Biochemist: How does a binder grip a patch where greasy methionines lie beside charged side chains and exposed backbone? The target is an SCP2 sterol-binding domain-containing protein from a Clostridia bacterium, and the binder is a nanobody, numbered sequentially rather than by an antibody scheme.

Target: MSFPFKNDRDQAKDFLYGYILTALADPEASAGWRQLNGEIGIKVTDLDIGFTLQCSPDKVEASHGYPEKPETGLLLSSDTFHKLFTGKGNPMIEFAMGRIKTAGDMGAVLKIVGFLPQNVKVYQQYLSDKGLA

Starting nanobody: QVQLVESGGALVQPGGSLRLSCAASGFTSNRKGPRWYRQAPGKEREWVAGMLVYARFTSYEDSVKGRFTISRDDARNTVYLQMNSLKPEDTAVYYCNVESSGDYWGQGTQVTVSS

A model of the two together, with the target as the first chain:
Amino acid sequence: MSFPFKNDRDQAKDFLYGYILTALADPEASAGWRQLNGEIGIKVTDLDIGFTLQCSPDKVEASHGYPEKPETGLLLSSDTFHKLFTGKGNPMIEFAMGRIKTAGDMGAVLKIVGFLPQNVKVYQQYLSDKGLA
Amino acid sequence: QVQLVESGGALVQPGGSLRLSCAASGFTSNRKGPRWYRQAPGKEREWVAGMLVYARFTSYEDSVKGRFTISRDDARNTVYLQMNSLKPEDTAVYYCNVESSGDYWGQGTQVTVSS
């Protein structure tokens, strides 16, 4: 399954950031992220797009850019992101395959892998609202 | 210096078994999920098996499920791939892969399944 904006980095960045903000506003989708105290970097490797999440129980704040030395980093292609967030992939299997690369805290990474399916419904709806599903 | 050395590849008859080993040196603790890949002549390299040690989770490519088993021996710093009920389509060079502070590969070991 292919990510729909592989040929337009700026459109891909706007689309993904919009999704992140939508998910963080949703109580179910953001629940796992709020349990992570600290900084999470997310890098979409084939498009060289990055995001930073500052996670706390009260809120999760998102910004553009992958941190230079993240406390926890997740690195994956746009296609792997799309596969996982459309519910077409198993995060544990994708991690075992090495399609999700990591930096820093493995404890946080394993928690993210465990709750990532909670983010699928919002992504599917986001695609539908944008006329892409 | 991190090194991975695969061994155990051989010529075997269909239905036979082999155990591949991947000896790791220069690693410390905190290695992320060992994996096995293979590459047949004229084909792209494909994932065969992977392990998430912290979650005690293993996963396999569909065509090898039930026949292959990935494992590791922490005392010997070695990863294994037990291959049973081998078929001609399993013929390939097998590579181990370990993620640590970087992504590390061995040079491969040849498995040939032929009558």
């Amino acid at each position: 399954m292919s990510f729909p904006f592989k040929n337009d980095r700026d459109q891909a960045k706007d689309f993904l950031y919009g999704y992140i903000l939508t998910a963080l506003a949703d109580p179910e989708a953001s629940a796992g992220w709020r349990q992570l105290n600290g900084e999470i970097g997310i890098k979409v490797t084939d498009l060289d797009i990055g995001f930073t999440l500052q996670c706390s129980p009260d809120k999760v704040e998102a910004s553009h850019g992958y941190p230079e030395k993240p406390e926890t980093g997740l690195l994956l292609s746009s296609d792997t992101f799309h596969k996982l967030f459309t519910g077409k992939g198993n995060p544990m299997i994708e991690f075992a395959m090495g399609r999700i690369k990591t930096a820093g805290d493995m404890g946080a990474v394993l928690k993210i892998v465990g709750f990532l399916p909670q983010n699928v419904k919002v992504y599917q709806q986001y695609l539908s609202d944008k006329g892409l599903a | 210096q991190v090194q991975l050395v695969e061994s155990g590849g051989a010529l075997v008859q269909p239905g036979g078994s082999l155990r591949l080993s991947c000896a790791a040196s220069g690693f410390t603790s905190n290695r992320k999920g060992p994996r096995w890949y293979r590459q047949a002549p004229g084909k792209e390299r494909e994932w065969v098996a992977g392990m998430l040690v912290y979650a005690r989770f293993t996963s396999y490519e569909d065509s090898v499920k039930g026949r292959f088993t990935i494992s590791r021996d922490d005392a010997r710093n070695t990863v294994y791939l037990q291959m049973n009920s081998l078929k001609p389509e399993d013929t390939a060079v097998y590579y181990c892969n370990v993620e640590s502070s970087g992504d590390y590969w061995g040079q491969g070991t040849q498995v040939t399944v032929s009558s």

Structural biologist: It has to cover nonpolar surface while giving any buried polar group a partner. Every structure and outcome here is computed, with nothing measured in a lab.

Biochemist: In the binder's CDR3, Glu99 lies against target Lys101 and hydrogen-bonds to the target's Thr102 backbone, while Asp103 forms a salt bridge with that lysine. Does p.Glu99Gln/p.Asp103Val bind more tightly than the starting design, our incumbent?

Structural biologist: No, predicted binding is far weaker, and the mutant cannot be placed reliably. Removing both negative charges near the lysine probably costs electrostatic attraction, though the two edits cannot be judged separately.

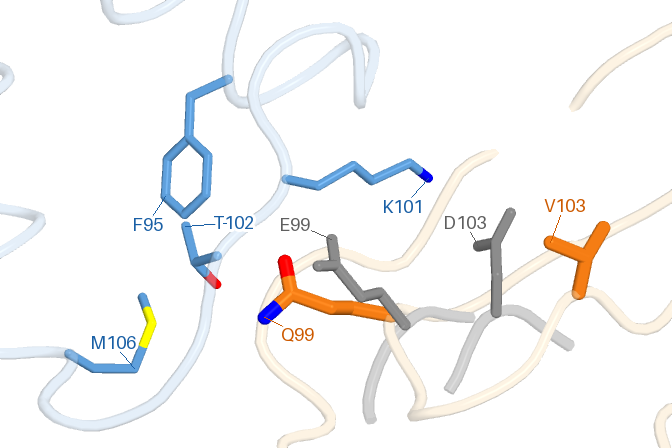
The p.Glu99Gln/p.Asp103Val mutant is overlaid on the incumbent's pose, with old side chains gray, new ones orange, and target Phe95, Lys101, Thr102 and Met106 blue. These views use one predicted model apiece and draw its polar contacts as dashes; a bond that most other predictions lack is treated as absent in the text.

Biochemist: Binder Leu52, in CDR2, rests on Met92, Phe95 and Ala96 of a target helix. Could p.Leu52Phe give a tighter hold?

Structural biologist: No, the modelled hold is much looser. No dependable arrangement emerges, so I can only infer that a rigid aromatic ring is too bulky for this space.

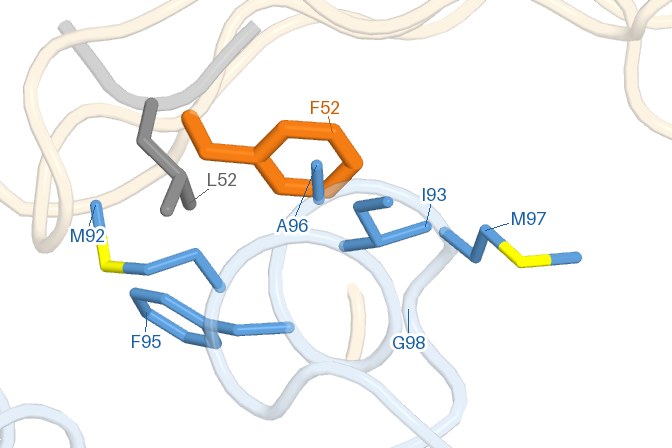
The p.Leu52Phe mutant is overlaid on the incumbent's pose near target Met92, Phe95 and Ala96.

Biochemist: Should I expect p.Leu52Gly, which removes that same side chain from the helix, to leave binding intact or change it?

Structural biologist: Expect a large change for the worse, again with no trustworthy pose. Glycine presumably leaves the nonpolar patch uncovered and loosens the loop. Together with phenylalanine, it suggests a narrow size preference.

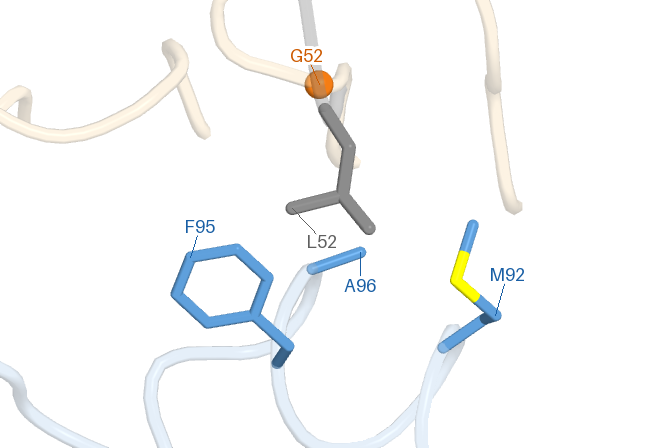
The p.Leu52Gly mutant is overlaid on the incumbent's pose beside target Met92, Phe95 and Ala96.

Biochemist: Binder Gly33, in CDR1, has no consistent contact, and Tyr54, in CDR2, leans on target Met106 and Leu110. What is the expected outcome of p.Gly33Ile/p.Tyr54Leu?

Structural biologist: Greatly improved predicted binding, so this becomes the incumbent. Ile33 now meets target Met106, while Leu54 keeps only Leu110. Binder Trp47 gains packing and a backbone hydrogen bond at target Ala96, and binder Glu99 adds a hydrogen bond to target Thr102. Binder Lys32 and Leu52 lose their packing against target Met106 and Ala96, respectively. Covering the methionine with an aliphatic group may help, but the credit belongs to the pair.

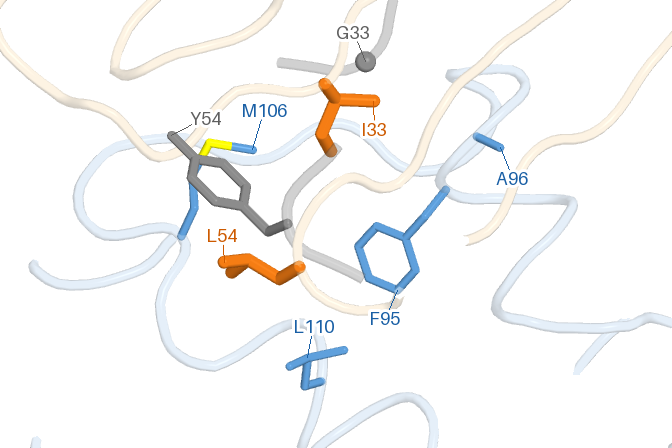
The p.Gly33Ile/p.Tyr54Leu edits appear with target Phe95, Ala96, Met106 and Leu110.

Biochemist: With binder Ile33 now against target Met106, what verdict would you give p.Ile33Lys?

Structural biologist: Strongly unfavourable; predicted binding falls, and the docking becomes uncertain. Lysine likely brings a charge to a nonpolar spot, where shedding its water is costly.

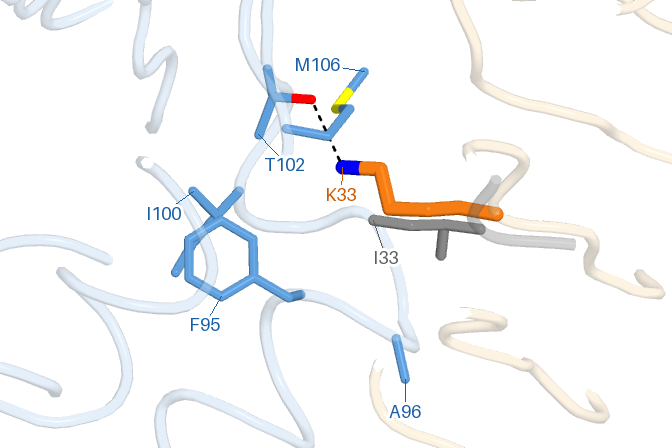
The p.Ile33Lys edit appears with target Phe95, Thr102 and Met106.

Biochemist: In the incumbent, CDR1's Arg31 forms a salt bridge with target Asp105 and touches Gly107, while binder Leu52 contacts target Met92 and Phe95. Does p.Arg31Met/p.Leu52Arg bind more tightly?

Structural biologist: No, computed binding is far weaker, with no reliable placement. One edit removes a salt bridge and the other puts a charge against hydrophobic side chains. Either could be responsible.

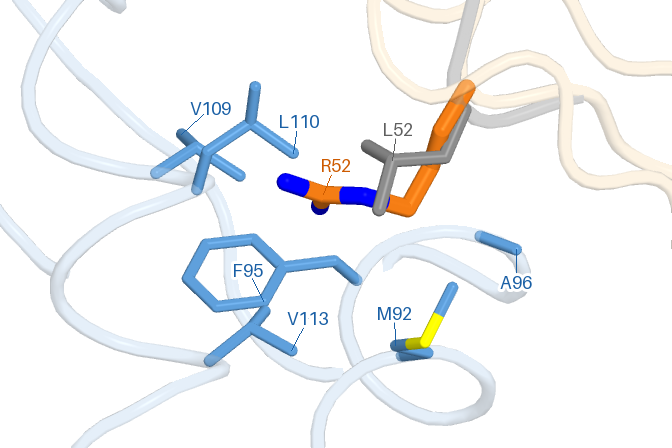
The p.Leu52Arg edit is overlaid on the incumbent's pose near target Met92, Phe95 and Leu110.

Biochemist: Binder Phe57, in CDR2, covers target Met92, Ile93 and Ala96. Could p.Phe57Trp tighten the hold?

Structural biologist: No, the predicted hold is far looser. Tryptophan reaches the same residues, but the binder's pose shifts. Accommodating the larger ring may disturb the fit elsewhere.

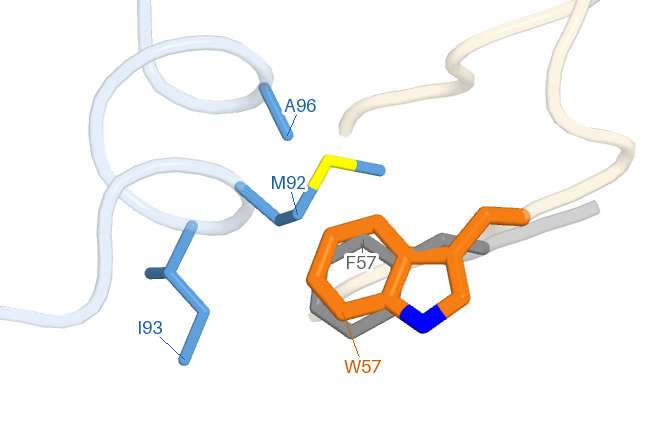
The p.Phe57Trp edit appears with target Met92, Ile93 and Ala96.

Biochemist: Binder Ala55, in CDR2, grazes target Met92 and Leu110, and binder Ser101, in CDR3, grazes target Gly104 and Met106. Would p.Ala55Trp/p.Ser101Asp leave binding intact or change it?

Structural biologist: It is predicted to leave binding about the same, so the incumbent stays. Trp55 spreads over target Met92, Phe95, Val109 and Leu110, while Asp101 has no stable partner. Binder Arg31, Ile33 and Leu52 also gain contacts. These additions don't explain the flat result, although the two edits might offset each other.

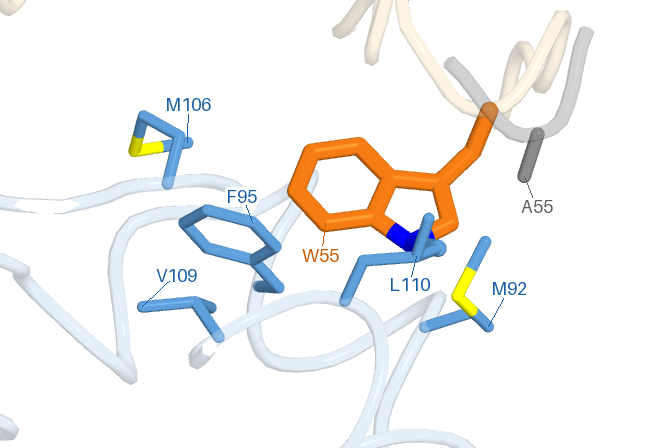
The p.Ala55Trp edit appears with target Met92, Phe95, Val109 and Leu110.

Biochemist: Binder Ser59, in CDR2, only brushes target Ile93 and Ala96. What is your verdict on p.Ser59Gly?

Structural biologist: Neutral; modelled binding is flat, and the edit is not kept. Gly59 just reaches target Ile93, and binder Ile33, Arg35 and Leu52 pick up packing along that helix. The serine hydroxyl seems to contribute little.

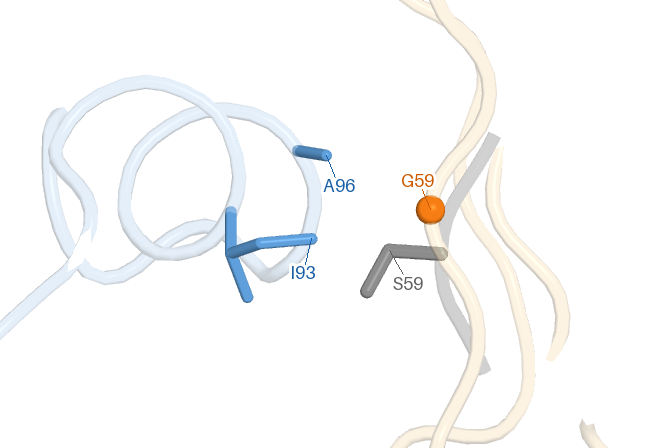
The p.Ser59Gly edit appears beside target Ile93 and Ala96.

Biochemist: Back at binder Phe57, over target Met92, Ile93 and Ala96, does p.Phe57Thr bind more tightly than the incumbent?

Structural biologist: No, predicted binding is much weaker. Thr57 retains only target Met92, which binder Ala55 now also contacts. The binder's framework suffers too: Tyr37 loses its hydrogen bond to the target's Met97 backbone, and Trp47 loses its bond and packing at target Ala96. With both threonine and tryptophan faring badly, phenylalanine may be the size that seats this helix against the framework.

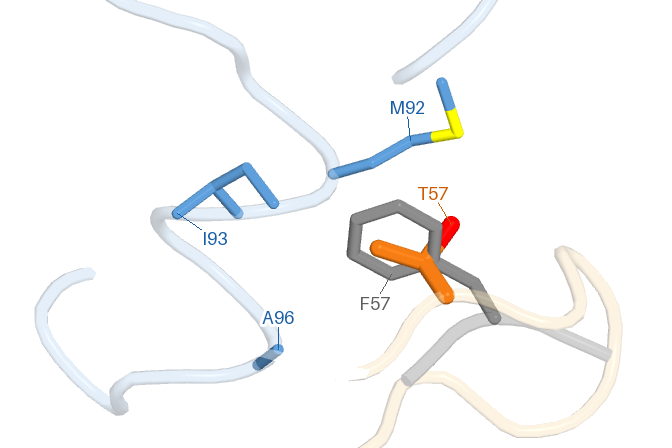
The p.Phe57Thr edit appears with target Met92, Ile93 and Ala96.

Biochemist: Binder Leu54 sits against target Leu110, and binder Ser59 skims target Ile93 and Ala96. Could p.Leu54Arg/p.Ser59Arg give a tighter hold?

Structural biologist: No, the computed hold is far looser. Arg54 finds no lasting contact, while Arg59 lies along target Ile93. Some packing appears elsewhere, but binder Trp47 and Phe57 lose theirs against target Ala96, as does binder Arg35 against target Met97. Long cationic side chains probably suit this nonpolar surface poorly, though neither can be blamed alone.

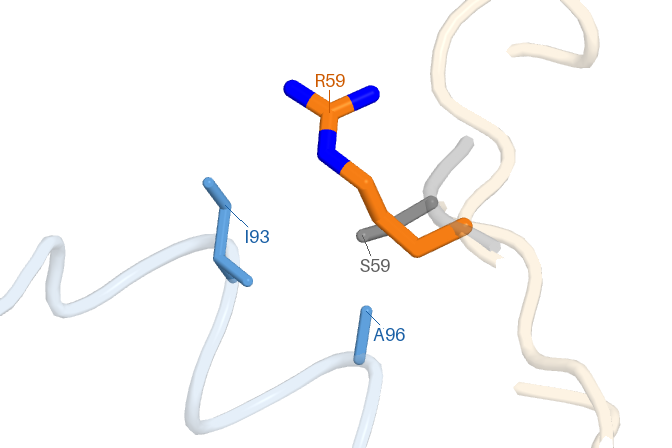
The p.Ser59Arg edit appears beside target Ile93 and Ala96.

Biochemist: Should I expect p.Ser59Ala, at that same light contact with target Ile93 and Ala96, to preserve binding or change it?

Structural biologist: Expect it to stay essentially intact, and the incumbent stands. Ala59 makes only glancing contact with target Ala96. As with glycine, one small residue appears to serve about as well as another.

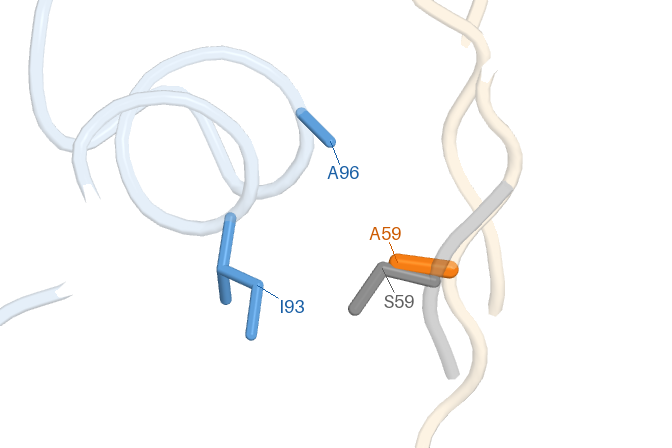
The p.Ser59Ala edit appears beside target Ile93 and Ala96.

Biochemist: Binder Gly50, in CDR2, scarcely reaches target Ala96, and binder Leu54 contacts target Leu110. What outcome do you expect from p.Gly50Trp/p.Leu54Trp?

Structural biologist: Sharply diminished predicted binding, without a credible pose. There may be no room for an indole where glycine faces the helix, but the other tryptophan could also contribute.

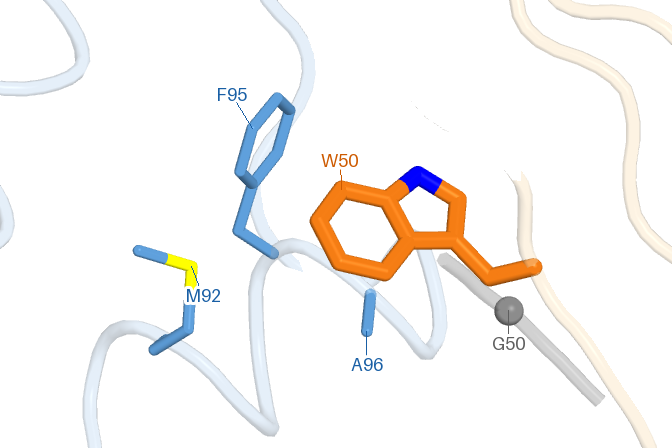
The p.Gly50Trp edit appears with target Met92, Phe95 and Ala96.

Biochemist: The incumbent's Glu99 lies against target Lys101 and Met106 and hydrogen-bonds to both backbone and side chain of target Thr102. What verdict does p.Glu99Thr get?

Structural biologist: Unfavourable; predicted binding goes down. Thr99 hardly reaches those residues, and binder Arg35 loses its packing against target Met97. Threonine is probably too short to make the hydrogen bonds to this strand, and it offers the lysine no opposite charge.

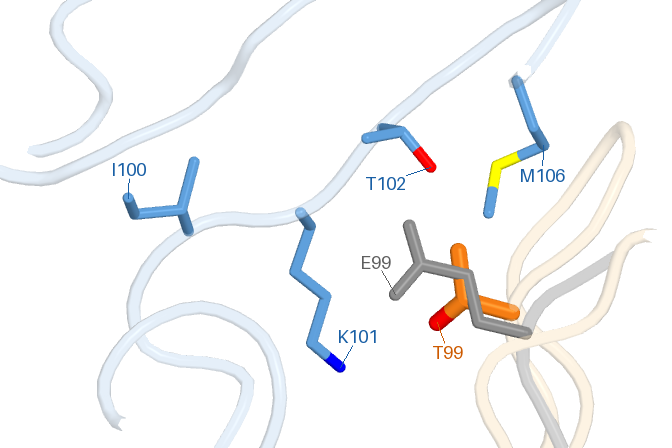
The p.Glu99Thr edit appears with target Lys101, Thr102 and Met106.

Biochemist: Binder Leu52 currently touches target Met92 and Phe95. Does p.Leu52Ile bind more tightly?

Structural biologist: Yes, it is predicted to bind far more tightly and becomes the incumbent. Ile52 keeps both contacts and adds target Ala96. Binder Ile33 gains target Phe95, binder Arg35 gains packing against target Ala96, and binder Ala55 takes over target Leu110 from binder Leu54. Isoleucine keeps leucine's volume but branches nearer the backbone, which likely fits the helix better. Similar contacts appear in neutral mutants, however, so they don't fully explain the gain.

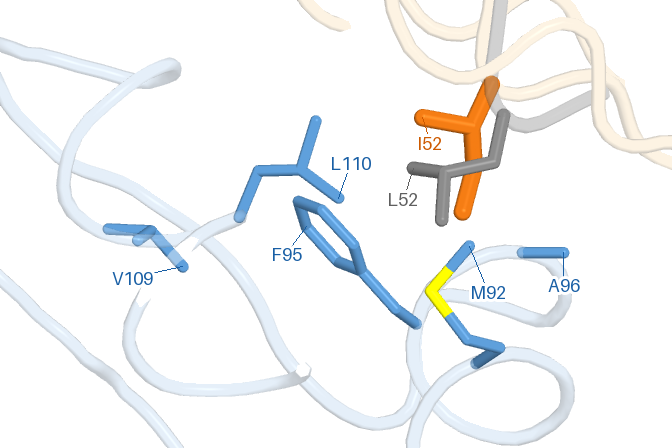
The p.Leu52Ile edit appears with target Met92, Phe95, Ala96 and Leu110.

Biochemist: Binder Ser100, in CDR3, makes faint contact with target Thr102 and Met106. Could p.Ser100Val give a tighter hold?

Structural biologist: Yes, the modelled hold is tighter, and the edit is kept. Val100 has no persistent target contact, so the interface offers no direct explanation. It might help shape the loop that carries binder Glu99.

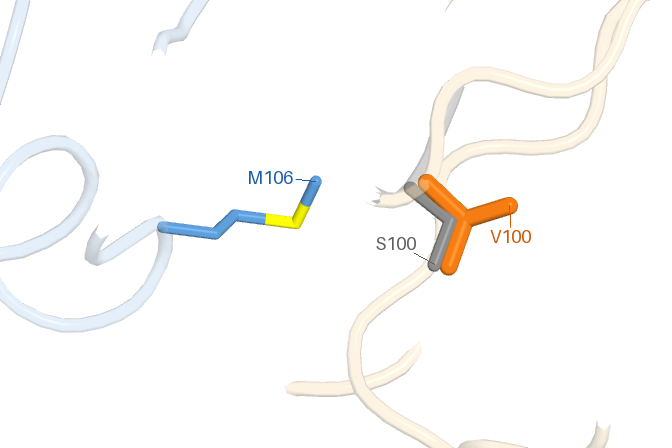
The p.Ser100Val edit appears near target Met106.

Biochemist: Which design comes out best overall?

Structural biologist: The one carrying p.Gly33Ile/p.Leu52Ile/p.Tyr54Leu/p.Ser100Val. Its predicted binding is far better than the starting nanobody's, and its interface is modelled with confidence.

Final nanobody: QVQLVESGGALVQPGGSLRLSCAASGFTSNRKIPRWYRQAPGKEREWVAGMIVLARFTSYEDSVKGRFTISRDDARNTVYLQMNSLKPEDTAVYYCNVEVSGDYWGQGTQVTVSS

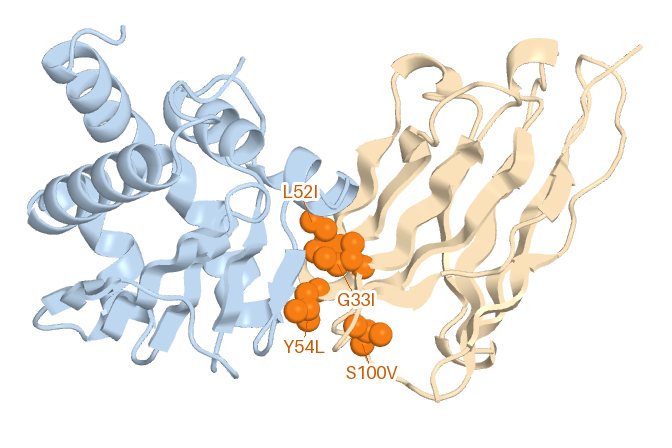
The whole final complex shows the target in pale blue and the binder in pale orange, with side chains that differ from the start as orange spheres.

Biochemist: So what does this target want from a binder?

Structural biologist: The predictions favor closely sized hydrophobic side chains over the target's helices: binder Ile52 and Phe57 on the stretch from Met92 to Ala96, and binder Ile33 against target Phe95 and Met106. Alongside them, binder Arg35, Tyr37 and Trp47 hydrogen-bond to the target backbone from Phe95 to Met97, although no mutant tests those three.

On the polar side, they favor a long acidic side chain at binder position 99 to reach target Thr102. Salt bridges from binder Asp103 to target Lys101 and from binder Arg31 to target Asp105 look worth keeping, though each is removed only in a paired edit. Binder position 59 tolerates small residues, and valine is preferred to serine at 100.

The predictions argue against phenylalanine or glycine at binder position 52, tryptophan or threonine at 57, and lysine at 33. Less certainly, they disfavor arginines facing the nonpolar patch and tryptophans at 50 and 54 together. Fit appears to matter more here than added bulk or extra contacts.